How can a small helical protein cover an oily surface while accommodating the charged and polar groups around it? The target, a cyclic nucleotide-binding domain protein from Flavobacteriaceae, poses this problem across its helices and neighboring strands. All structures and binding effects described here come from computation rather than experiment.

Target sequence: MLDAHQISTKSYFIRKGMLRTYFLKDGKEVSEYFCSVNEWINSPRSFMQRKKDIYYIDAIETTEAFSLHVNDLVYLFDHFPEMERYSRLSMGTIFGHLMERITSMRFASAKEKYDHFCETYHDIYHRIPLGMIASYIGITQETLSRIRAEK

Starting binder: GFFLLFFADQLEVFVEGEDPDDQEEVKSLLKALKEDPNEDYVEELVQLVIRYLHKMFPDVDHDEIDRIVKFFFDNWQDLMSEVDKLLKSQ

Predicted starting complex, target first:
Amino acid sequence: MLDAHQISTKSYFIRKGMLRTYFLKDGKEVSEYFCSVNEWINSPRSFMQRKKDIYYIDAIETTEAFSLHVNDLVYLFDHFPEMERYSRLSMGTIFGHLMERITSMRFASAKEKYDHFCETYHDIYHRIPLGMIASYIGITQETLSRIRAEK
Amino acid sequence: GFFLLFFADQLEVFVEGEDPDDQEEVKSLLKALKEDPNEDYVEELVQLVIRYLHKMFPDVDHDEIDRIVKFFFDNWQDLMSEVDKLLKSQ
């Protein structure tokens, strides 16, 4: 588990469970991305950064992951090329999900945003706590609960 | 570095069905990256992606787009930088 006051150069490869990346806006969590088994994610650090990173990573369920320092990744990729391939595939997956996040911001209704979230995260959305989904979409958990009851 | 070139290739595919001027800008950047991969082109790539997405999604808050693009690049930038340093030191 990391927070905004810690700088990390670790990478994670998830064997079981789920990690979330989020930031704080006006003291409230905003979920940015969710990743699950066989996905690779790095601890975000600003490229143009003069301040500490604003993102947190937490486990939203019991999670087993390889946690590696960046220097270990060069050795890993040299000796286990399949791990490098997984890293490239994860980069593509993250990019695709972030593009879908931008697409969902065009929707006017909370129901459309929720339906799009479920399509984007179709394999895992049922495991994500409602409060985290609500923070991702930008609605209250009460509104989300009402929308889910109408489905 | 290598992951930057990978993303630049992905961007070229992404814009392939779009405005020819956008396609030419991406091809020019990719050519420059192949000739001299360096950190200066990362910033240019980030701004190109941001500019393109602002055009594609004019009704979405620009600050949201910028945050999301920067999140993506920040997720991979430290890895790419450290790998490049290690390869150059050999």

Each variant is built on and compared with the reference, the best design so far. Mutations are always in the binder.

## Variant 1

What follows from E43K, F57L and I65S? Binder E43 touches target M48, loop residue F57 meets target I102, T103 and R106, and I65 meets I102.

The set is predicted to weaken binding. K43 finds no steady partner and L57 keeps only R106, although S65 still reaches I102. The smaller side chains probably cover this helix less well.

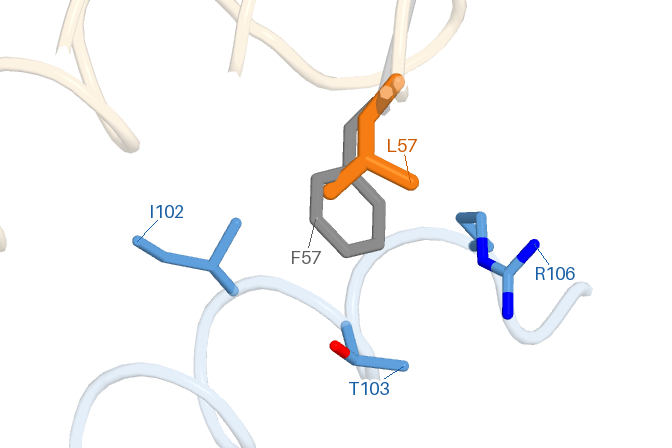
F57L beside target I102, T103 and R106, with the old side chain gray, the new one orange and target residues blue. In every panel, a dashed line is a polar contact in that particular model; the text follows the consensus of the predictions, so the two can differ.

## Variant 2

How do E39I, D59E and F72N fare? Binder E39 has no steady target contact, D59 forms a salt bridge with target R106, and F72 rests on target M91, F95 and L98.

They bring a large predicted loss, with no reliable bound arrangement. A polar amide plausibly suits that greasy patch poorly.

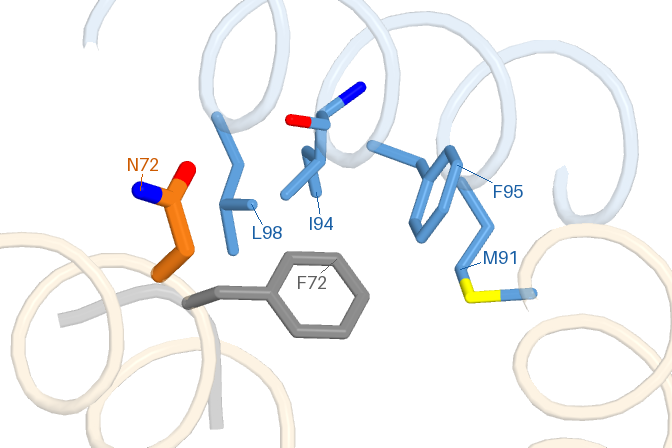
F72N near target M91, I94, F95 and L98.

## Variant 3

What about F7Y, F57L and F71D? Binder F7 touches target F95, F57 covers the patch around target I102, and F71 lies against target T21, E32, Y33, P44, Y55 and L98.

Affinity is expected to fall sharply, and the binder's placement becomes uncertain. D71 would put a negative charge near target E32, a possible source of repulsion.

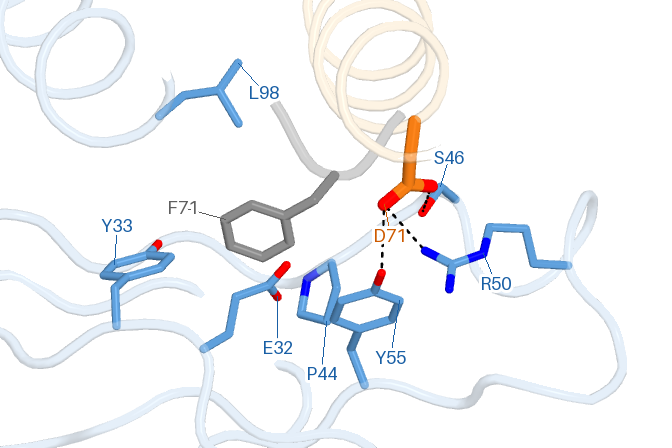
F71D with target E32, Y33, P44, S46, R50, Y55 and L98.

## Variant 4

What do I68N, Q77N and D78W do? In helix 4, binder I68 nestles among target L98, R101, I102 and M105, Q77 touches target F47, and D78 pairs with target R45.

They are predicted to be very damaging, leaving no dependable model of the complex. Losing nonpolar packing at 68 is one candidate cause.

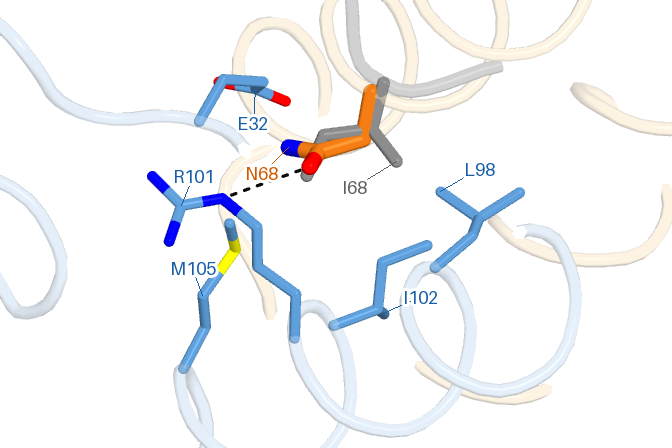
I68N among target E32, L98, R101, I102 and M105.

## Variant 5

How do I68K and L86V compare? Binder I68 fills the pocket by target I102, and L86 touches target V74.

This is a poorer predicted binder. V86 keeps its contact. K68 bridges to target E32 but loses I102 and sits near positive R101, while binder R67 loses its own bridge to E32. The traded salt bridge may not repay the lost packing.

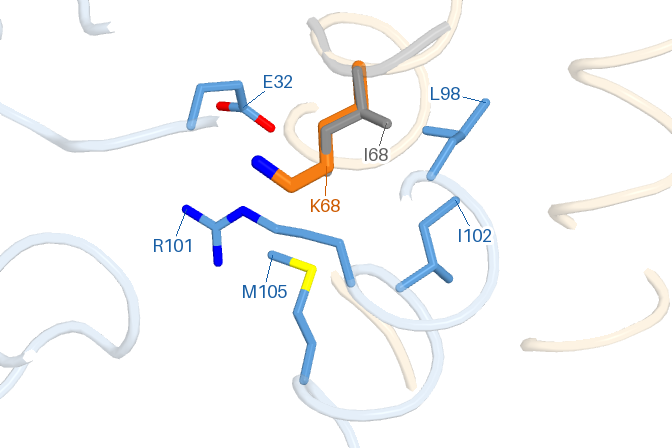
I68K with target E32, L98, R101, I102 and M105.

## Variant 6

What comes of F2V, N75T and D78F? Binder F2 leans on target R88, N75 hydrogen-bonds with target N42, and D78 pairs with target R45.

The trio is predicted to strengthen binding and becomes the reference. V2 still touches R88, and T75 keeps a backbone hydrogen bond to N42 while adding target P44. F78 gives up the salt bridge to lie against target F47 and V70. Added nonpolar contact may explain the gain, though no mutation is isolated.

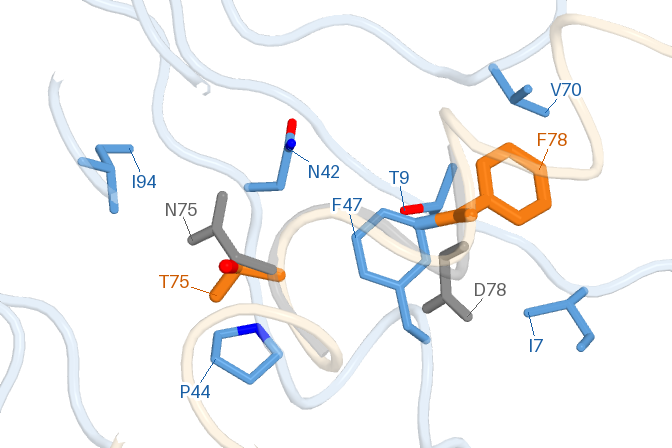
N75T and D78F with target I7, T9, N42, P44, F47, V70 and I94.

## Variant 7

What happens with F6Y, F71Y and L79S? Binder F6 meets target R88 and M91, F71 occupies the pocket by target Y33, and L79 grazes target N42, L73 and S87.

The predicted loss is large. Y71 hydrogen-bonds to target T21 but loses P44 and L98, Y6 loses M91, and S79 only brushes N42. The new hydroxyls seem to cost more in packing than they return.

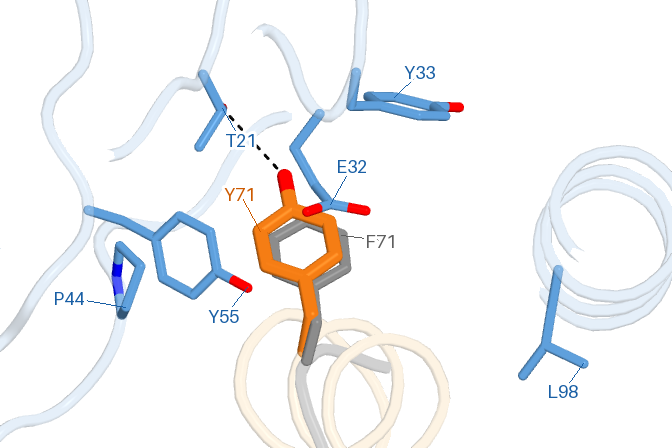
F71Y beside target T21, E32, Y33, P44, Y55 and L98.

## Variant 8

Where do L53D, I65R and W76Y lead? Binder L53 touches target M99, I65 touches target I102, and W76 spans target S87, S90, M91 and I94.

They are expected to reduce affinity greatly, and no convincing complex emerges. Two charges facing nonpolar residues, plus a smaller ring, could all contribute.

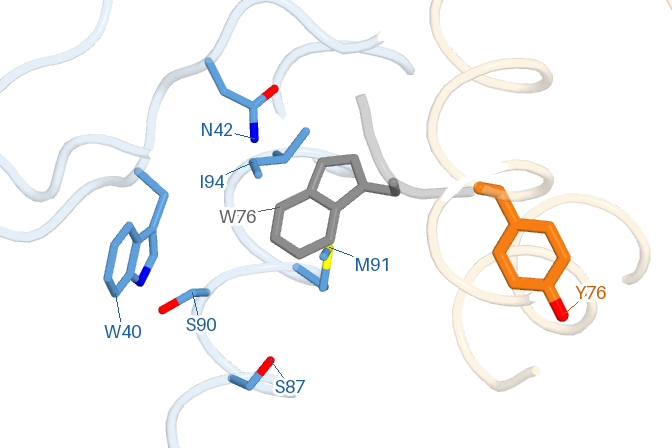
W76Y near target W40, N42, S87, S90, M91 and I94.

## Variant 9

How about F6W, R67Y and F72L? Binder F6 and F72 both contact target M91. R67 lies on target F23 and pairs with E32, close to positive R101.

This is a much poorer predicted binder, with no trustworthy placement. Removing the salt bridge and reshaping two hydrophobic contacts are both plausible causes.

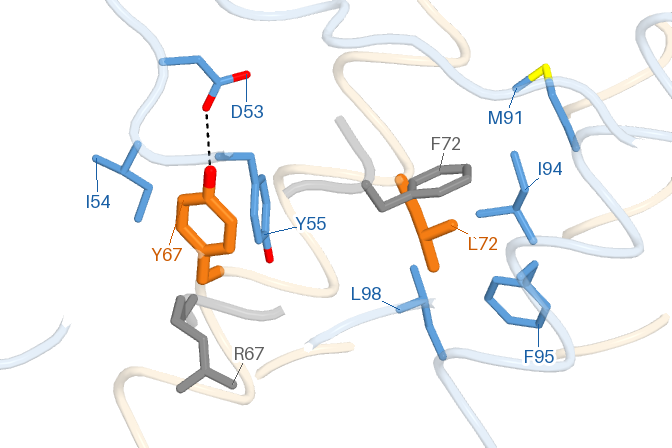
R67Y and F72L with target D53, I54, Y55, M91, I94, F95 and L98.

## Variant 10

What results from L53F, V60I and M80E? Binder L53 meets target M99, V60 meets target M105 and R106, and M80 skims target M91.

Binding is predicted to weaken. F53 and I60 both add contact with target I102, but E80 has no steady partner, and binder F3 and D59 lose packing. Extra bulk may unsettle the fit elsewhere.

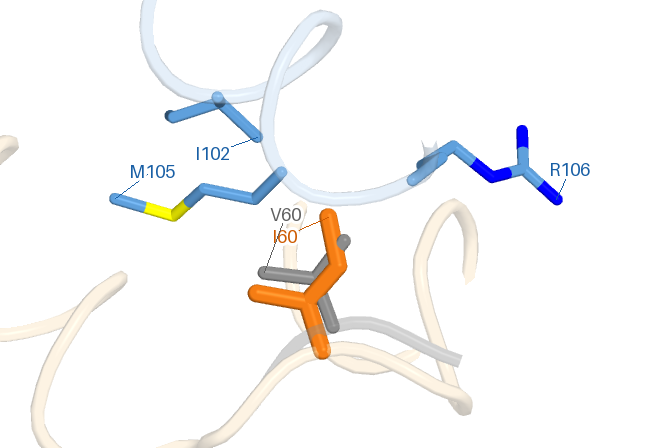
V60I beside target I102, M105 and R106.

## Variant 11

What is the effect of R67V, F78V and V83I? Binder R67 pairs with target E32, F78 covers target F47 and V70, and V83 touches target F77.

The combination is predicted to be severely damaging, and the binding geometry is unresolved. Valine probably replaces neither arginine's charge nor phenylalanine's reach.

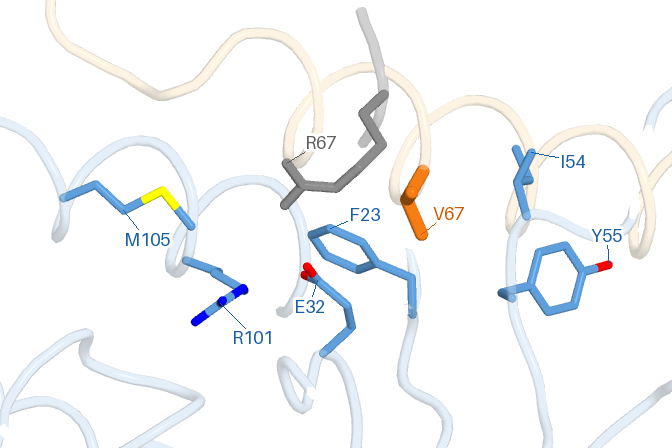
R67V with target F23, E32, I54, Y55, R101 and M105.

## Variant 12

What do I68F and T75S bring? Binder I68 sits between target L98 and M105, while T75 contacts target N42 and P44.

Predicted affinity drops steeply, with no credible docked structure. The ring may crowd the pocket at 68, though serine's missing methyl could also matter.

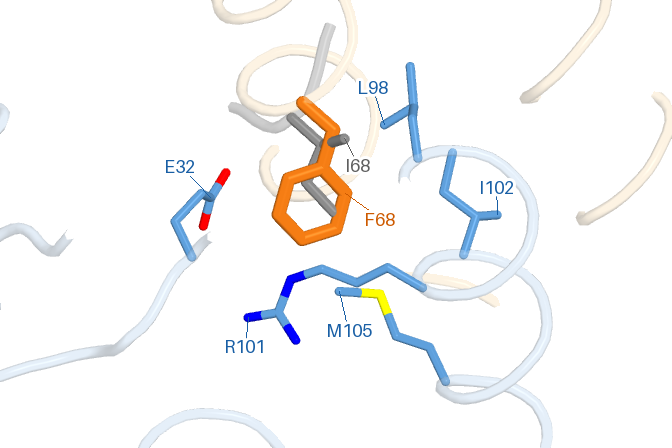
I68F among target E32, L98, R101, I102 and M105.

## Variant 13

How do R67M and L87F perform? Binder R67 contacts target F23 and E32, while L87 has only glancing contact with target V74 and D78.

A large predicted loss follows, and the binder's position is again unclear. Methionine is long but uncharged, so the missing salt bridge is a suspect, as is the bulk of F87.

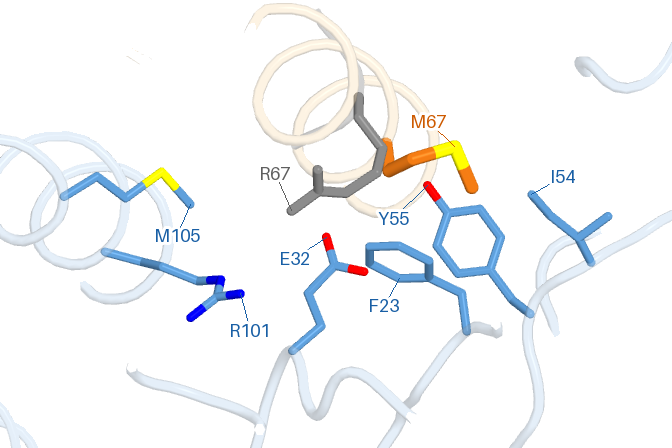
R67M near target F23, E32, I54, Y55, R101 and M105.

## Variant 14

What changes with Q10I and F71L? Binder Q10, in helix 1, has no steady target contact, and F71 fills the pocket lined by target Y33 and Y55.

The pair is expected to enhance affinity and becomes the reference. I10 reaches target F95, while L71 keeps E32, Y33, P44 and Y55 but loses T21 and L98. The new hydrophobic contact may outweigh those losses.

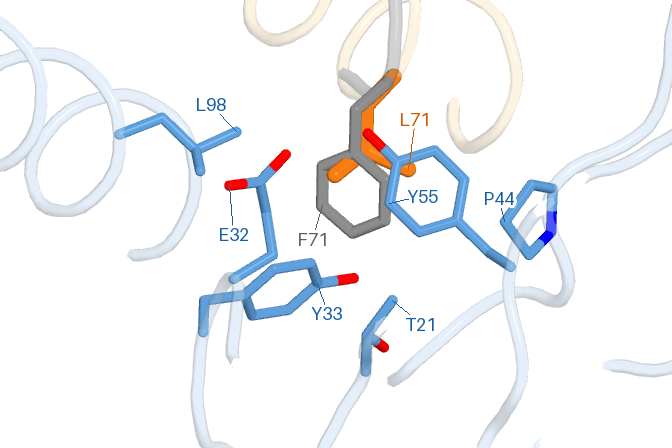
F71L with target T21, E32, Y33, P44, Y55 and L98.

## Variant 15

How do D59E, K70H and S81A turn out? Binder D59 pairs with target R106, while K70 and S81 make no steady target contacts.

They are predicted to weaken binding greatly. E59 keeps the salt bridge, and H70 and A81 remain unengaged. Some packing shifts elsewhere, but the contacts do not explain so large a loss.

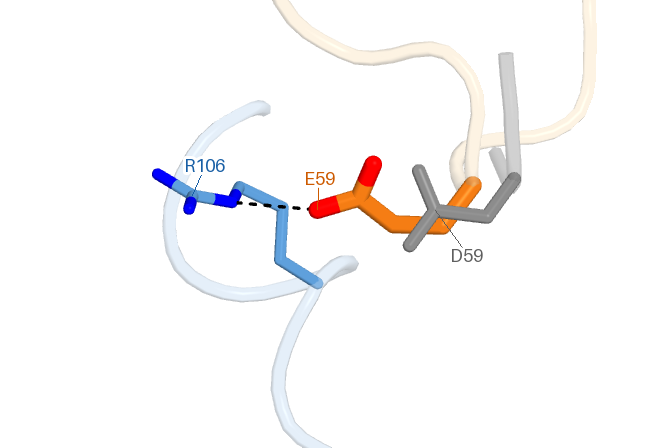
D59E beside target R106.

## Variant 16

What follows from F7M, L71F and T75P? Binder F7 touches target F95, L71 sits by target Y33 and Y55, and T75 contacts target P44 and hydrogen-bonds through its backbone to N42.

The set is predicted to be advantageous and is carried forward. F71 regains target T21 but loses P44. P75 gives up the hydrogen bond and rests on target N42 and F47. M7 has no steady contact, but binder F6 now reaches target G92 and F95. This repacking may underlie the shared gain.

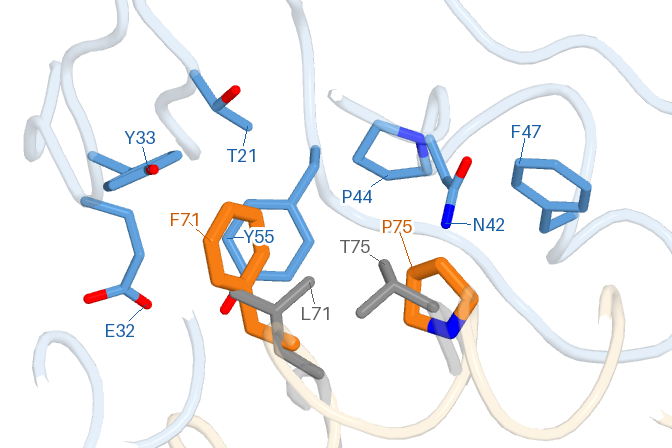
L71F and T75P with target T21, E32, Y33, N42, P44, F47 and Y55.

## The resulting design

Variant 16 is the best overall, a far better predicted binder than the start, with a confidently modelled interface. It carries F2V, F7M, Q10I, N75P and D78F.

Its sequence: GVFLLFMADILEVFVEGEDPDDQEEVKSLLKALKEDPNEDYVEELVQLVIRYLHKMFPDVDHDEIDRIVKFFFDPWQFLMSEVDKLLKSQ

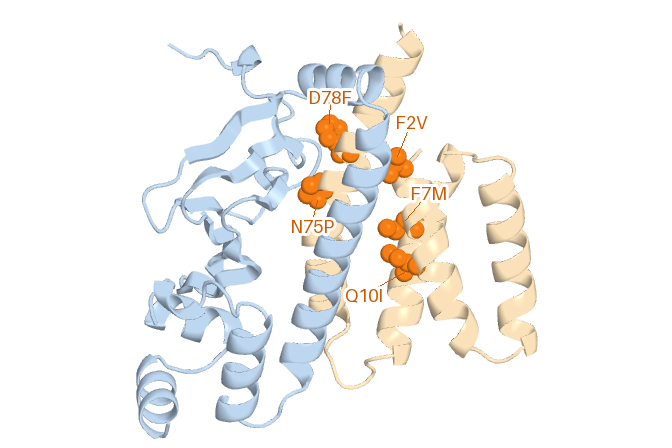
The final complex, with the target pale blue, the binder pale orange and side chains that differ from the start as orange spheres.

## What this target wants

Because mutations came in groups, these preferences are inferences. The predictions favor a largely hydrophobic binder helix 4: isoleucine at 68 against target L98 and I102, phenylalanine or leucine at 71 by target Y33 and Y55, and aromatic F72 and W76 around target I94. Proline or threonine suits 75, beside target N42, and phenylalanine is retained at 78.

Around that helix, the predictions favor binder F6 and I10 over target F95, and L53, F57 and I65 along target M99 and I102. Binder R67 and D59 supply complementary charges for target E32 and R106.

They disfavor polar or charged replacements in the oily contacts, extra bulk at 68 and an uncharged residue at 67. A new hydrogen bond or salt bridge does not appear to make up for lost packing.